# Designing a nanobody against a ChrR-like cupin

The target is a ChrR-like cupin domain-containing protein from Pseudomonadota, and the sequence here may cover just one domain.

Target sequence: MLHLTKSARQYEETGIPGVRFSTVWGENGTGSDFIAFEAGARFPLHDHEGPEEILMVSGKIRFGDLVMSPGDYLRMGPGEQHDAEALEDSVFFLAHIGGAIIKE

The site combines a strand surface, including target F21, T23, D33 and F43, with loops around E12 to I16, N28 and A100. The binder is a nanobody of 116 residues.

Starting design: QVQLVESGGGLVQPRGSLRLSCAASGFDIDDFLMSWYRQAPGKEREMVSTIFLRIGAINYSDSVKGRFTISRDNAKNTVYLHMNSLKPEDTAVYYCNARRNKINPWGQGTQVTVSS

The predicted pose of the binder on its target:
């Protein structure tokens, strides 16, 4: 059993300006995180190796052509590329499997 | 013991290519924000590229976008910087960095020199 209160979240830099994350759990690239966006922050277009599930917690984020509000759910498979832009300060829950990007 | 060892630097002609390697030990690179930085003589150290596979985050500085690609090999616990279309302005010592919470190790650096 793993329990994480909202006040216990510890946000760290993702390397993308205005985007931070707080880990719930993780192992070998699989896990769950809360992702926080500052208003106007953008997550650039990228590929996924495994499925991702997103549950909006607060704020408003545009994922590709979709605008997501609190309570909205999104599931994406490999090869479903998208960008994201926060329309206001936002938080979502992310569950993901794998994450390897192999380019030789 | 947490260590980062860079390799692959050298002398290259303009428009040439080079691949830098950062071999990590003592931790899993998938759990860390892995970065390449560079420092040219008389300049401050600057970010070149970052990769954080946990959430699929990849970023490049504007000066290298479209020319450099960051990647990794989990079996070797190694991060790469593929450098193409090299310019004299890319001449610098390139450093590998890993960051997670209070852990922030650096490699010793590898020299890249692009002849003019």
């Amino acid at each position: 059993m793993l329990h994480l209160t909202k006040s216990a979240r510890q946000y760290e830099e993702t390397g993308i300006p205005g985007v931070r994350f707080s880990t719930v759990w993780g192992e070998n690239g699989t896990g769950s995180d809360f992702i926080a966006f500052e208003a106007g922050a953008r997550f650039p277009l990228h590929d996924h190796e495994g499925p991702e599930e997103i549950l909006m917690v607060s704020g408003k984020i545009r994922f590709g052509d979709l605008v997501m509000s609190p309570g909205d759910y999104l599931r994406m498979g490999p090869g479903e590329q998208h960008d994201a832009e926060a329309l206001e300060d936002s938080v979502f829950f992310l569950a993901h499997i794998g994450g390897a990007i192999i380019k030789e | 013991q947490v260590q980062l060892v860079e390799s692959g630097g050298g002398l290259v002609q303009p428009r040439g290519s080079l691949r830098l390697s950062c071999a990590a030990s003592g931790f899993d690179i998938d759990d860390f924000l892995m970065s390449w930085y560079r420092q040219a003589p008389g300049k401050e150290r600057e970010m070149v590229s970052t990769i954080f596979l946990r959430i699929g985050a990849i970023n490049y500085s504007d000066s290298v976008k479209g020319r450099f690609t960051i990647s990794r090999d989990n079996a070797k616990n190694t991060v790469y910087l593929h450098m193409n279309s090299l310019k004299p302005e890319d001449t610098a010592v390139y450093y590998c960095n890993a960051r997670r919470n209070k852990i922030n190790p650096w490699g010793q650096g590898t020299q890249v020199t692009v002849s003019s």

Both chains are numbered sequentially, without an antibody numbering scheme. All structures and outcomes here are model predictions, not experimental results. Every mutation is in the binder, and each mutant is made from, and compared with, the best design so far.

## The CDR2 loop

The first mutant is A57→T, in CDR2, where alanine rests against target I16 and F43. The predicted hold on the target is looser, and no reliable pose emerges. A branched, partly polar side chain may fit poorly against these hydrophobic neighbours. Alanine stays.

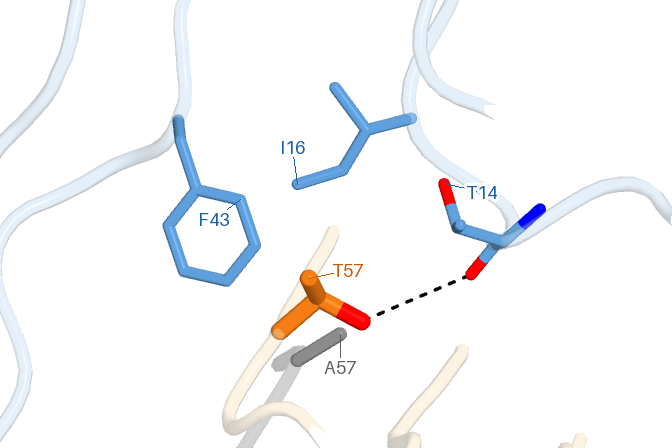
A57→T beside target T14, I16 and F43, with the old side chain gray, the new one orange and target residues blue. The close-ups each come from a single predicted structure, whose polar contacts are dashed; some don't hold up in repeat predictions, and the text doesn't count them.

Next comes L53→W, also in CDR2, where leucine only grazes target A100. This mutation should make binding much tighter. Tryptophan lies against target N28, G29, G99, A100 and I102, and hydrogen bonds form with the A100 backbone, including one from the binder's own backbone. Binder I55 also gains target F21, and A57 gains target T14. Glycines leave the main chain exposed, which probably suits a broad, flat ring. This becomes the best design so far.

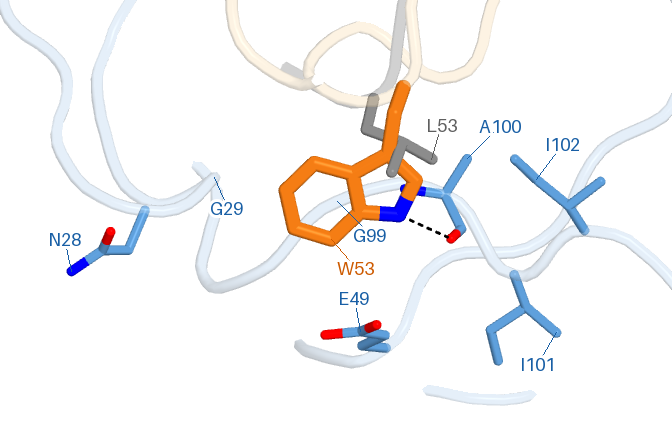
L53→W with target N28, G29, G99, A100 and I102.

I55→T changes a CDR2 residue that now packs against target T14 and F21. Predicted affinity falls sharply, with no dependable pose to inspect. Threonine keeps the branching but is shorter and carries a hydroxyl, so it likely serves this hydrophobic contact poorly. Isoleucine is kept.

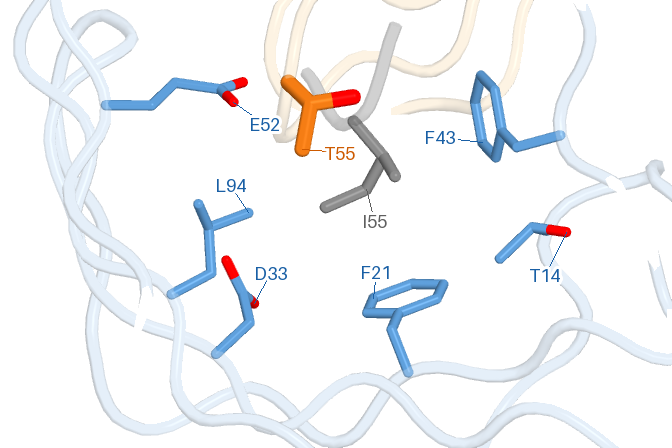
I55→T among target T14, F21, F43 and L94.

## CDR2 and its neighbours

One mutant combines L33→N in CDR1 with T50→I and A57→S in CDR2. L33 covers target E13, T14 and G15, T50 brushes target G15, and A57 meets target T14, I16 and F43. The modelled grip is far looser. The binder shifts: S57 hydrogen-bonds to the target T14 backbone, N33 and I50 find no lasting contact, and W53 leaves target N28 and G29. Lost packing may outweigh the new bond, though no single mutation can be blamed. None is kept.

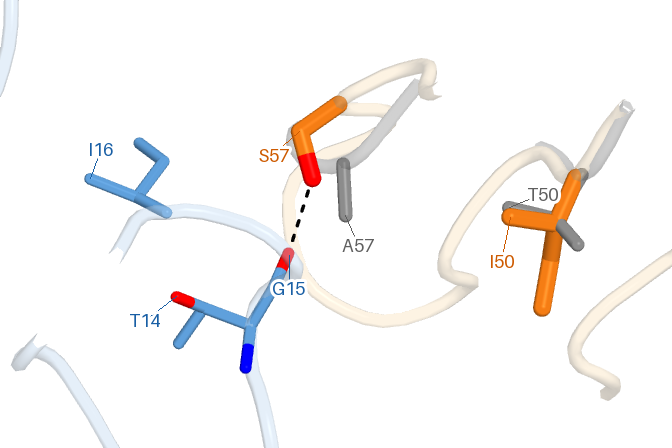
A57→S and T50→I near target T14, G15 and I16, with the old binder laid onto the new pose.

R54→Y, I55→L and N59→D all fall in CDR2. R54 hydrogen-bonds to target T23 and forms a salt bridge with target D33. I55 sits on target T14 and F21, while N59 touches target I16 and bonds to the G15 backbone. Together the mutations should weaken binding greatly. The pose is uncertain, but tyrosine cannot supply a salt bridge, and aspartate lacks asparagine's side-chain hydrogen bond donor. Either could matter, and the set is dropped.

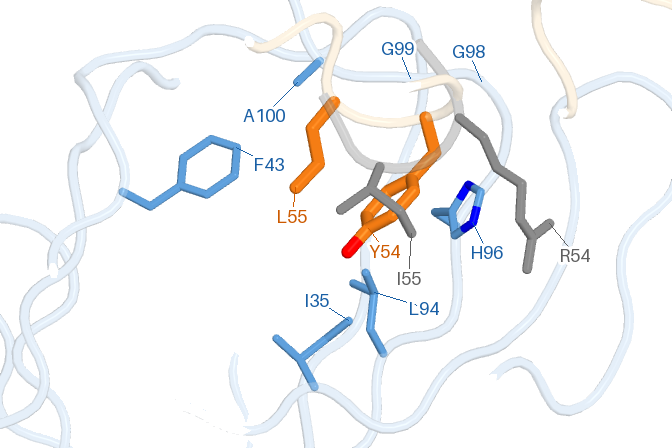
R54→Y and I55→L near target I35, F43, L94 and H96.

R54→K alters that same arginine alone, with its links to target T23 and D33. Computed affinity decreases. Lysine keeps the D33 salt bridge but loses the T23 hydrogen bond. Charge alone seems insufficient, perhaps because arginine's wide guanidinium group can reach several partners at once. Arginine remains.

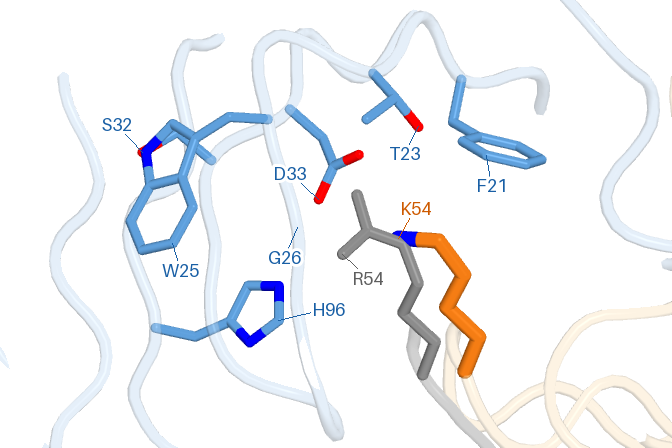
R54→K with target T23, W25, D33 and H96.

G56→F adds a ring where CDR2 glycine lies just within reach of target F43, H46, H48 and A100. The predicted hold loosens greatly. Phenylalanine packs against target H46, H48 and H96, but the binder moves, pulling W53 off target N28 and G29, and L33 off target E13. The added bulk apparently displaces better contacts than it makes, so glycine stays.

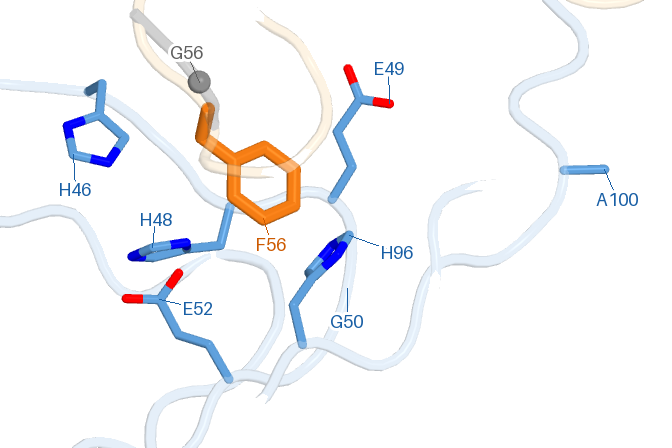
G56→F beside target H46, H48 and H96.

The next mutant carries L33→Q, W53→Q and G56→M. These replace the leucine on target E13 to G15, the tryptophan on the target's N28 and A100 loops, and the glycine near target H46 and H48. Binding should be far weaker, and the model cannot place the binder with confidence. Losing the broad ring and crowding position 56 are both plausible causes. All are discarded.

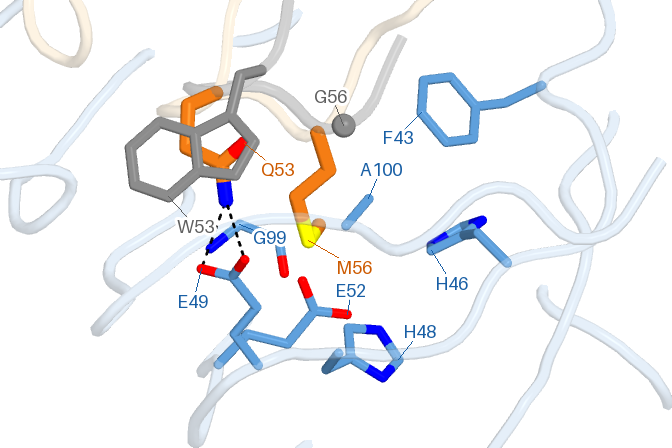
W53→Q and G56→M near target H46, H48, G99 and A100.

L33→V, F52→N and R99→F span CDR1, CDR2 and CDR3. L33 lies along target E13 to G15, F52 packs against target F21, and R99 skims target E13. Expected affinity drops steeply, and no trustworthy pose results. Valine and asparagine both offer less hydrophobic surface than the residues they replace, which may contribute. The mutant is set aside.

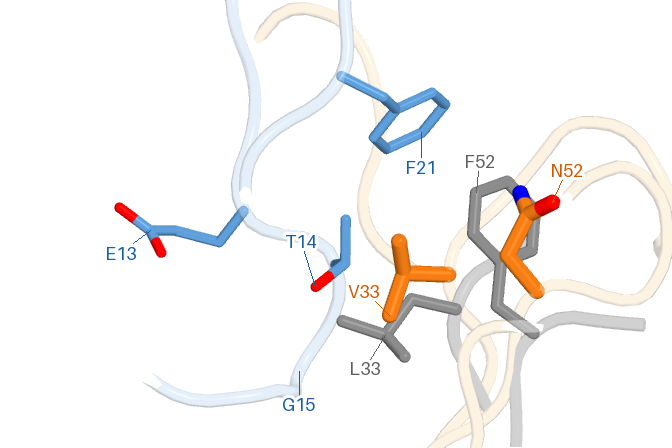
L33→V and F52→N beside target E13, T14, G15 and F21.

## Around target E12, F21 and T23

R100→M changes a CDR3 arginine that forms a salt bridge with target E12, packs on target F21 and hydrogen-bonds to target T23. The modelled hold is looser. Methionine merely brushes T23, and the binder slides, with its D31 reaching target G26 and E27 while L33 loses target E13 and G15. Arginine's charged tip probably helps fix the binder's orientation, and it is retained.

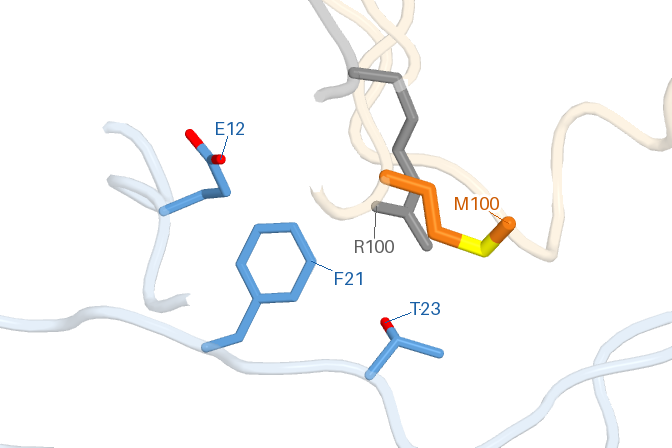
R100→M with target E12, F21 and T23.

L33→F, T50→V and F52→L come together. The old residues respectively cover target E13 to G15, graze target G15 and meet target F21. This combination should make binding much weaker. All the replacements are hydrophobic, so shape may be the difficulty, but without a credible pose the contacts offer no explanation. None carries forward.

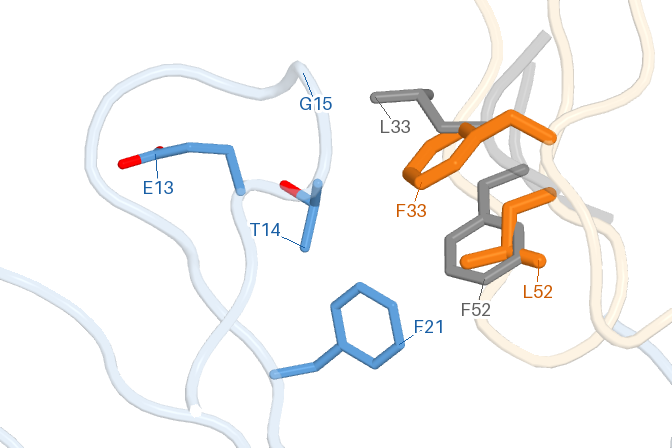
L33→F and F52→L near target E13, T14, G15 and F21.

Another mutant has F52→W, W53→T and R100→W. F52 and R100 both touch target F21, R100 also binds target E12 and T23, and W53 spans the target's N28 and A100 loops. Predicted affinity declines greatly, and the placement is unreliable. Tryptophans elsewhere seem not to make up for removing both the ring at 53 and the charge at 100. The set is dropped.

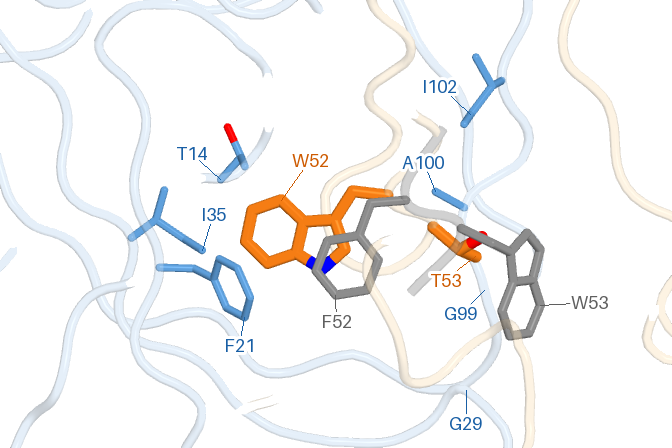
W53→T and F52→W with target F21, G29, G99 and A100.

F32→Y, W53→L and R100→S pair a CDR1 position that has no stable target contact with the tryptophan on target A100 and the arginine on target E12. The computed grip is much looser. In a shifted pose, Y32 stays unengaged, L53 barely reaches target H96 and I102, and S100 only grazes target E12. Two well-connected side chains have become marginal, which likely explains the loss. Nothing is kept.

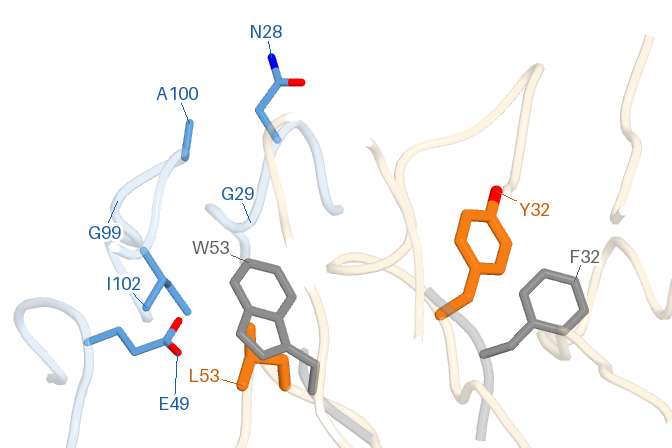
W53→L and F32→Y, with target N28, G29, G99, A100 and I102.

F52→N now appears alone, replacing the ring against target F21. It should weaken binding greatly, and no convincing pose is found. A small polar amide is probably a poor partner for that aromatic surface. This mutation could by itself account for the earlier result with L33→V and R99→F. Phenylalanine stays.

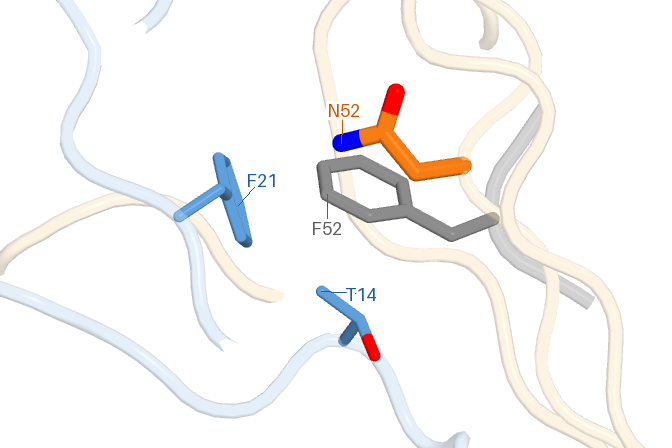
F52→N beside target T14 and F21.

## Contacts across the three loops

L33→F is joined by R100→Y and N101→L in CDR3. L33 covers target E13 to G15, R100 engages target E12, F21 and T23, and N101 hydrogen-bonds through its backbone to target E12. Modelled affinity falls a long way. The binder repositions, with F33 on target T14 and F21, and Y100 on target T23 and bonded to the G26 backbone. L101 has no consistent partner, and W53 loses target N28, G29 and G99. Releasing E12 may permit this drift. The mutant is discarded.

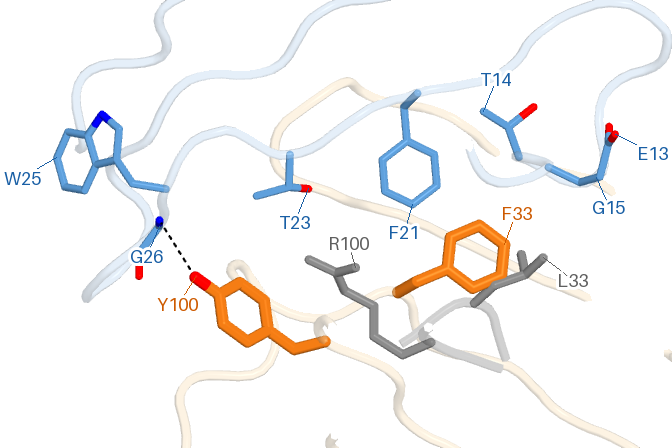
L33→F and R100→Y with target T14, F21, T23 and G26.

I51→T and I55→V in CDR2 accompany R100→L. I51 packs against target I102, I55 against target T14 and F21, and R100 ties target E12 to the binder. The predicted hold is far looser. The pose moves, leaving T51 without a steady partner, V55 on target D33 and L94, and L100 only near target F21 and T23. Reduced packing and the missing salt bridge may both contribute. None is retained.

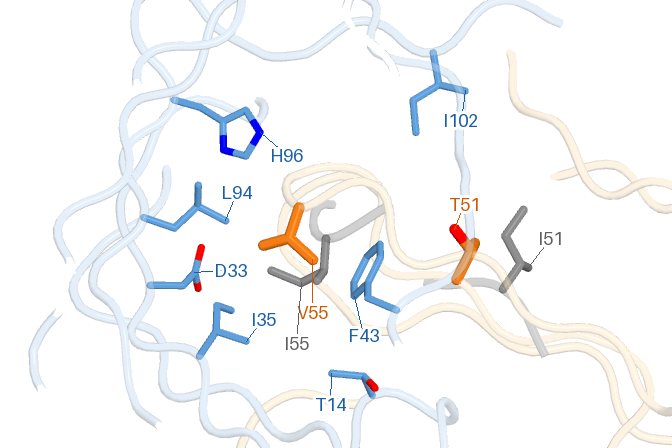
I55→V and I51→T with target D33, L94 and I102.

W53→I, G56→M and R100→Y replace the ring over the target's A100 loop, the glycine near target H46 and H48, and the arginine on target E12. Binding should be weaker. In the altered pose, M56 packs against target F43, H46, H48 and E52, but I53 keeps only target I102, and Y100 makes no lasting contact. Methionine's new packing apparently cannot repay those losses, so the set is dropped.

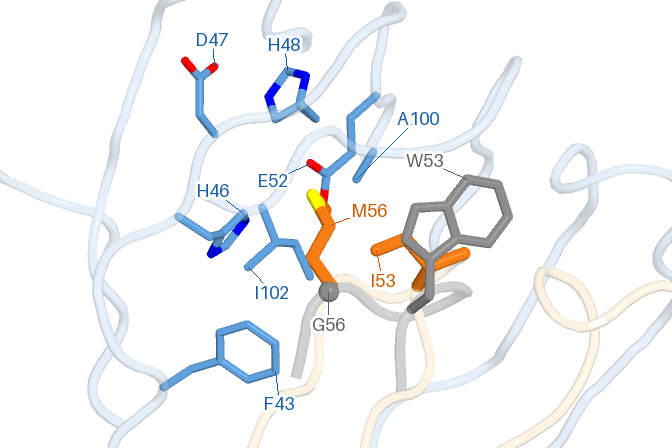
W53→I and G56→M among target F43, H46, H48, E52 and I102.

I29→V, F52→L and N101→R alter CDR1, CDR2 and CDR3 in turn. I29 has no steady target contact, F52 rests on target F21, and N101's backbone bonds to target E12. Predicted affinity increases. V29 remains unengaged, while L52 packs on target T14 as well as F21. R101 keeps the backbone bond and adds packing and a salt bridge with target E12. Binder R54 gains target H96 but loses T23, and R100 leaves target F21. The added charge pairing is a plausible cause, although these mutations are not separated. Since F52→L also appeared in a much weaker predicted binder, its effect may depend on its companions. All three are kept.

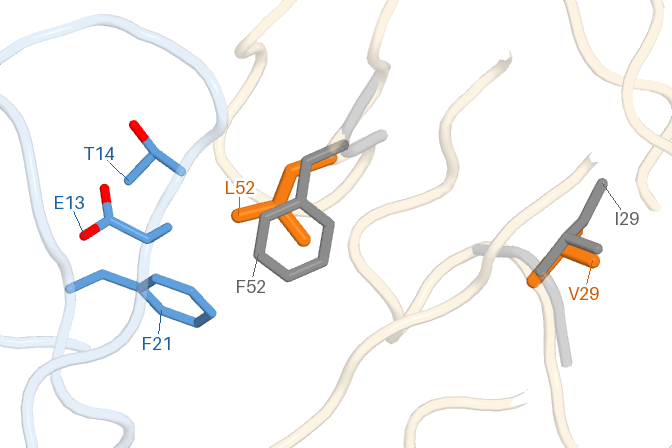
F52→L and I29→V, with target E13, T14 and F21.

## What this target wants from a binder

The best design overall carries I29→V, F52→L, L53→W and N101→R. It has a confidently modelled interface and is predicted to bind far more tightly than the start.

Final design: QVQLVESGGGLVQPRGSLRLSCAASGFDVDDFLMSWYRQAPGKEREMVSTILWRIGAINYSDSVKGRFTISRDNAKNTVYLHMNSLKPEDTAVYYCNARRRKINPWGQGTQVTVSS

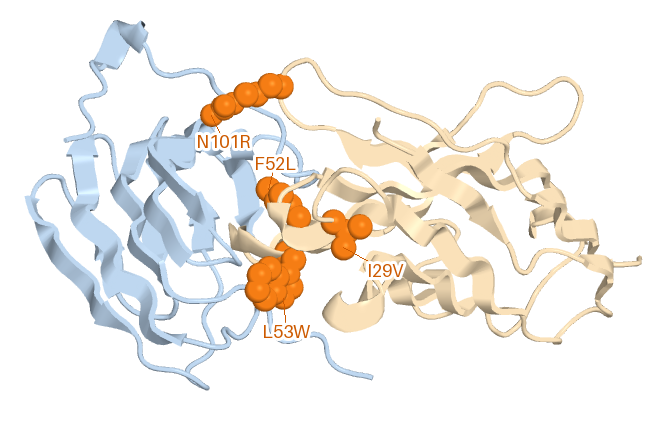
The whole final complex, with the target pale blue, the binder pale orange and side chains that differ from the start as orange spheres.

The predictions favor an interface carried mainly by CDR2. Binder position 53 prefers a broad tryptophan ring over the target's glycine-rich loops, the one gain traced to a single mutation. Positions 52 and 55 suit hydrophobic side chains against target F21, with leucine or phenylalanine at 52 and isoleucine at 55. Binder L33 and N59 line the target loop around G15, though neither was varied alone.

The predictions also favor arginine facing the target's acidic residues: at binder 54 for target D33, at 100 for target E12 and T23, and possibly at 101 for E12 again. Binder positions 56 and 57 appear best left as glycine and alanine.

The changes to avoid, on these predictions, are small polar residues at 52 or 55, lysine at 54, loss of the charge at 100, and added bulk at 56 or 57. New contacts seem to offer little when making them pulls the binder away from those it already has.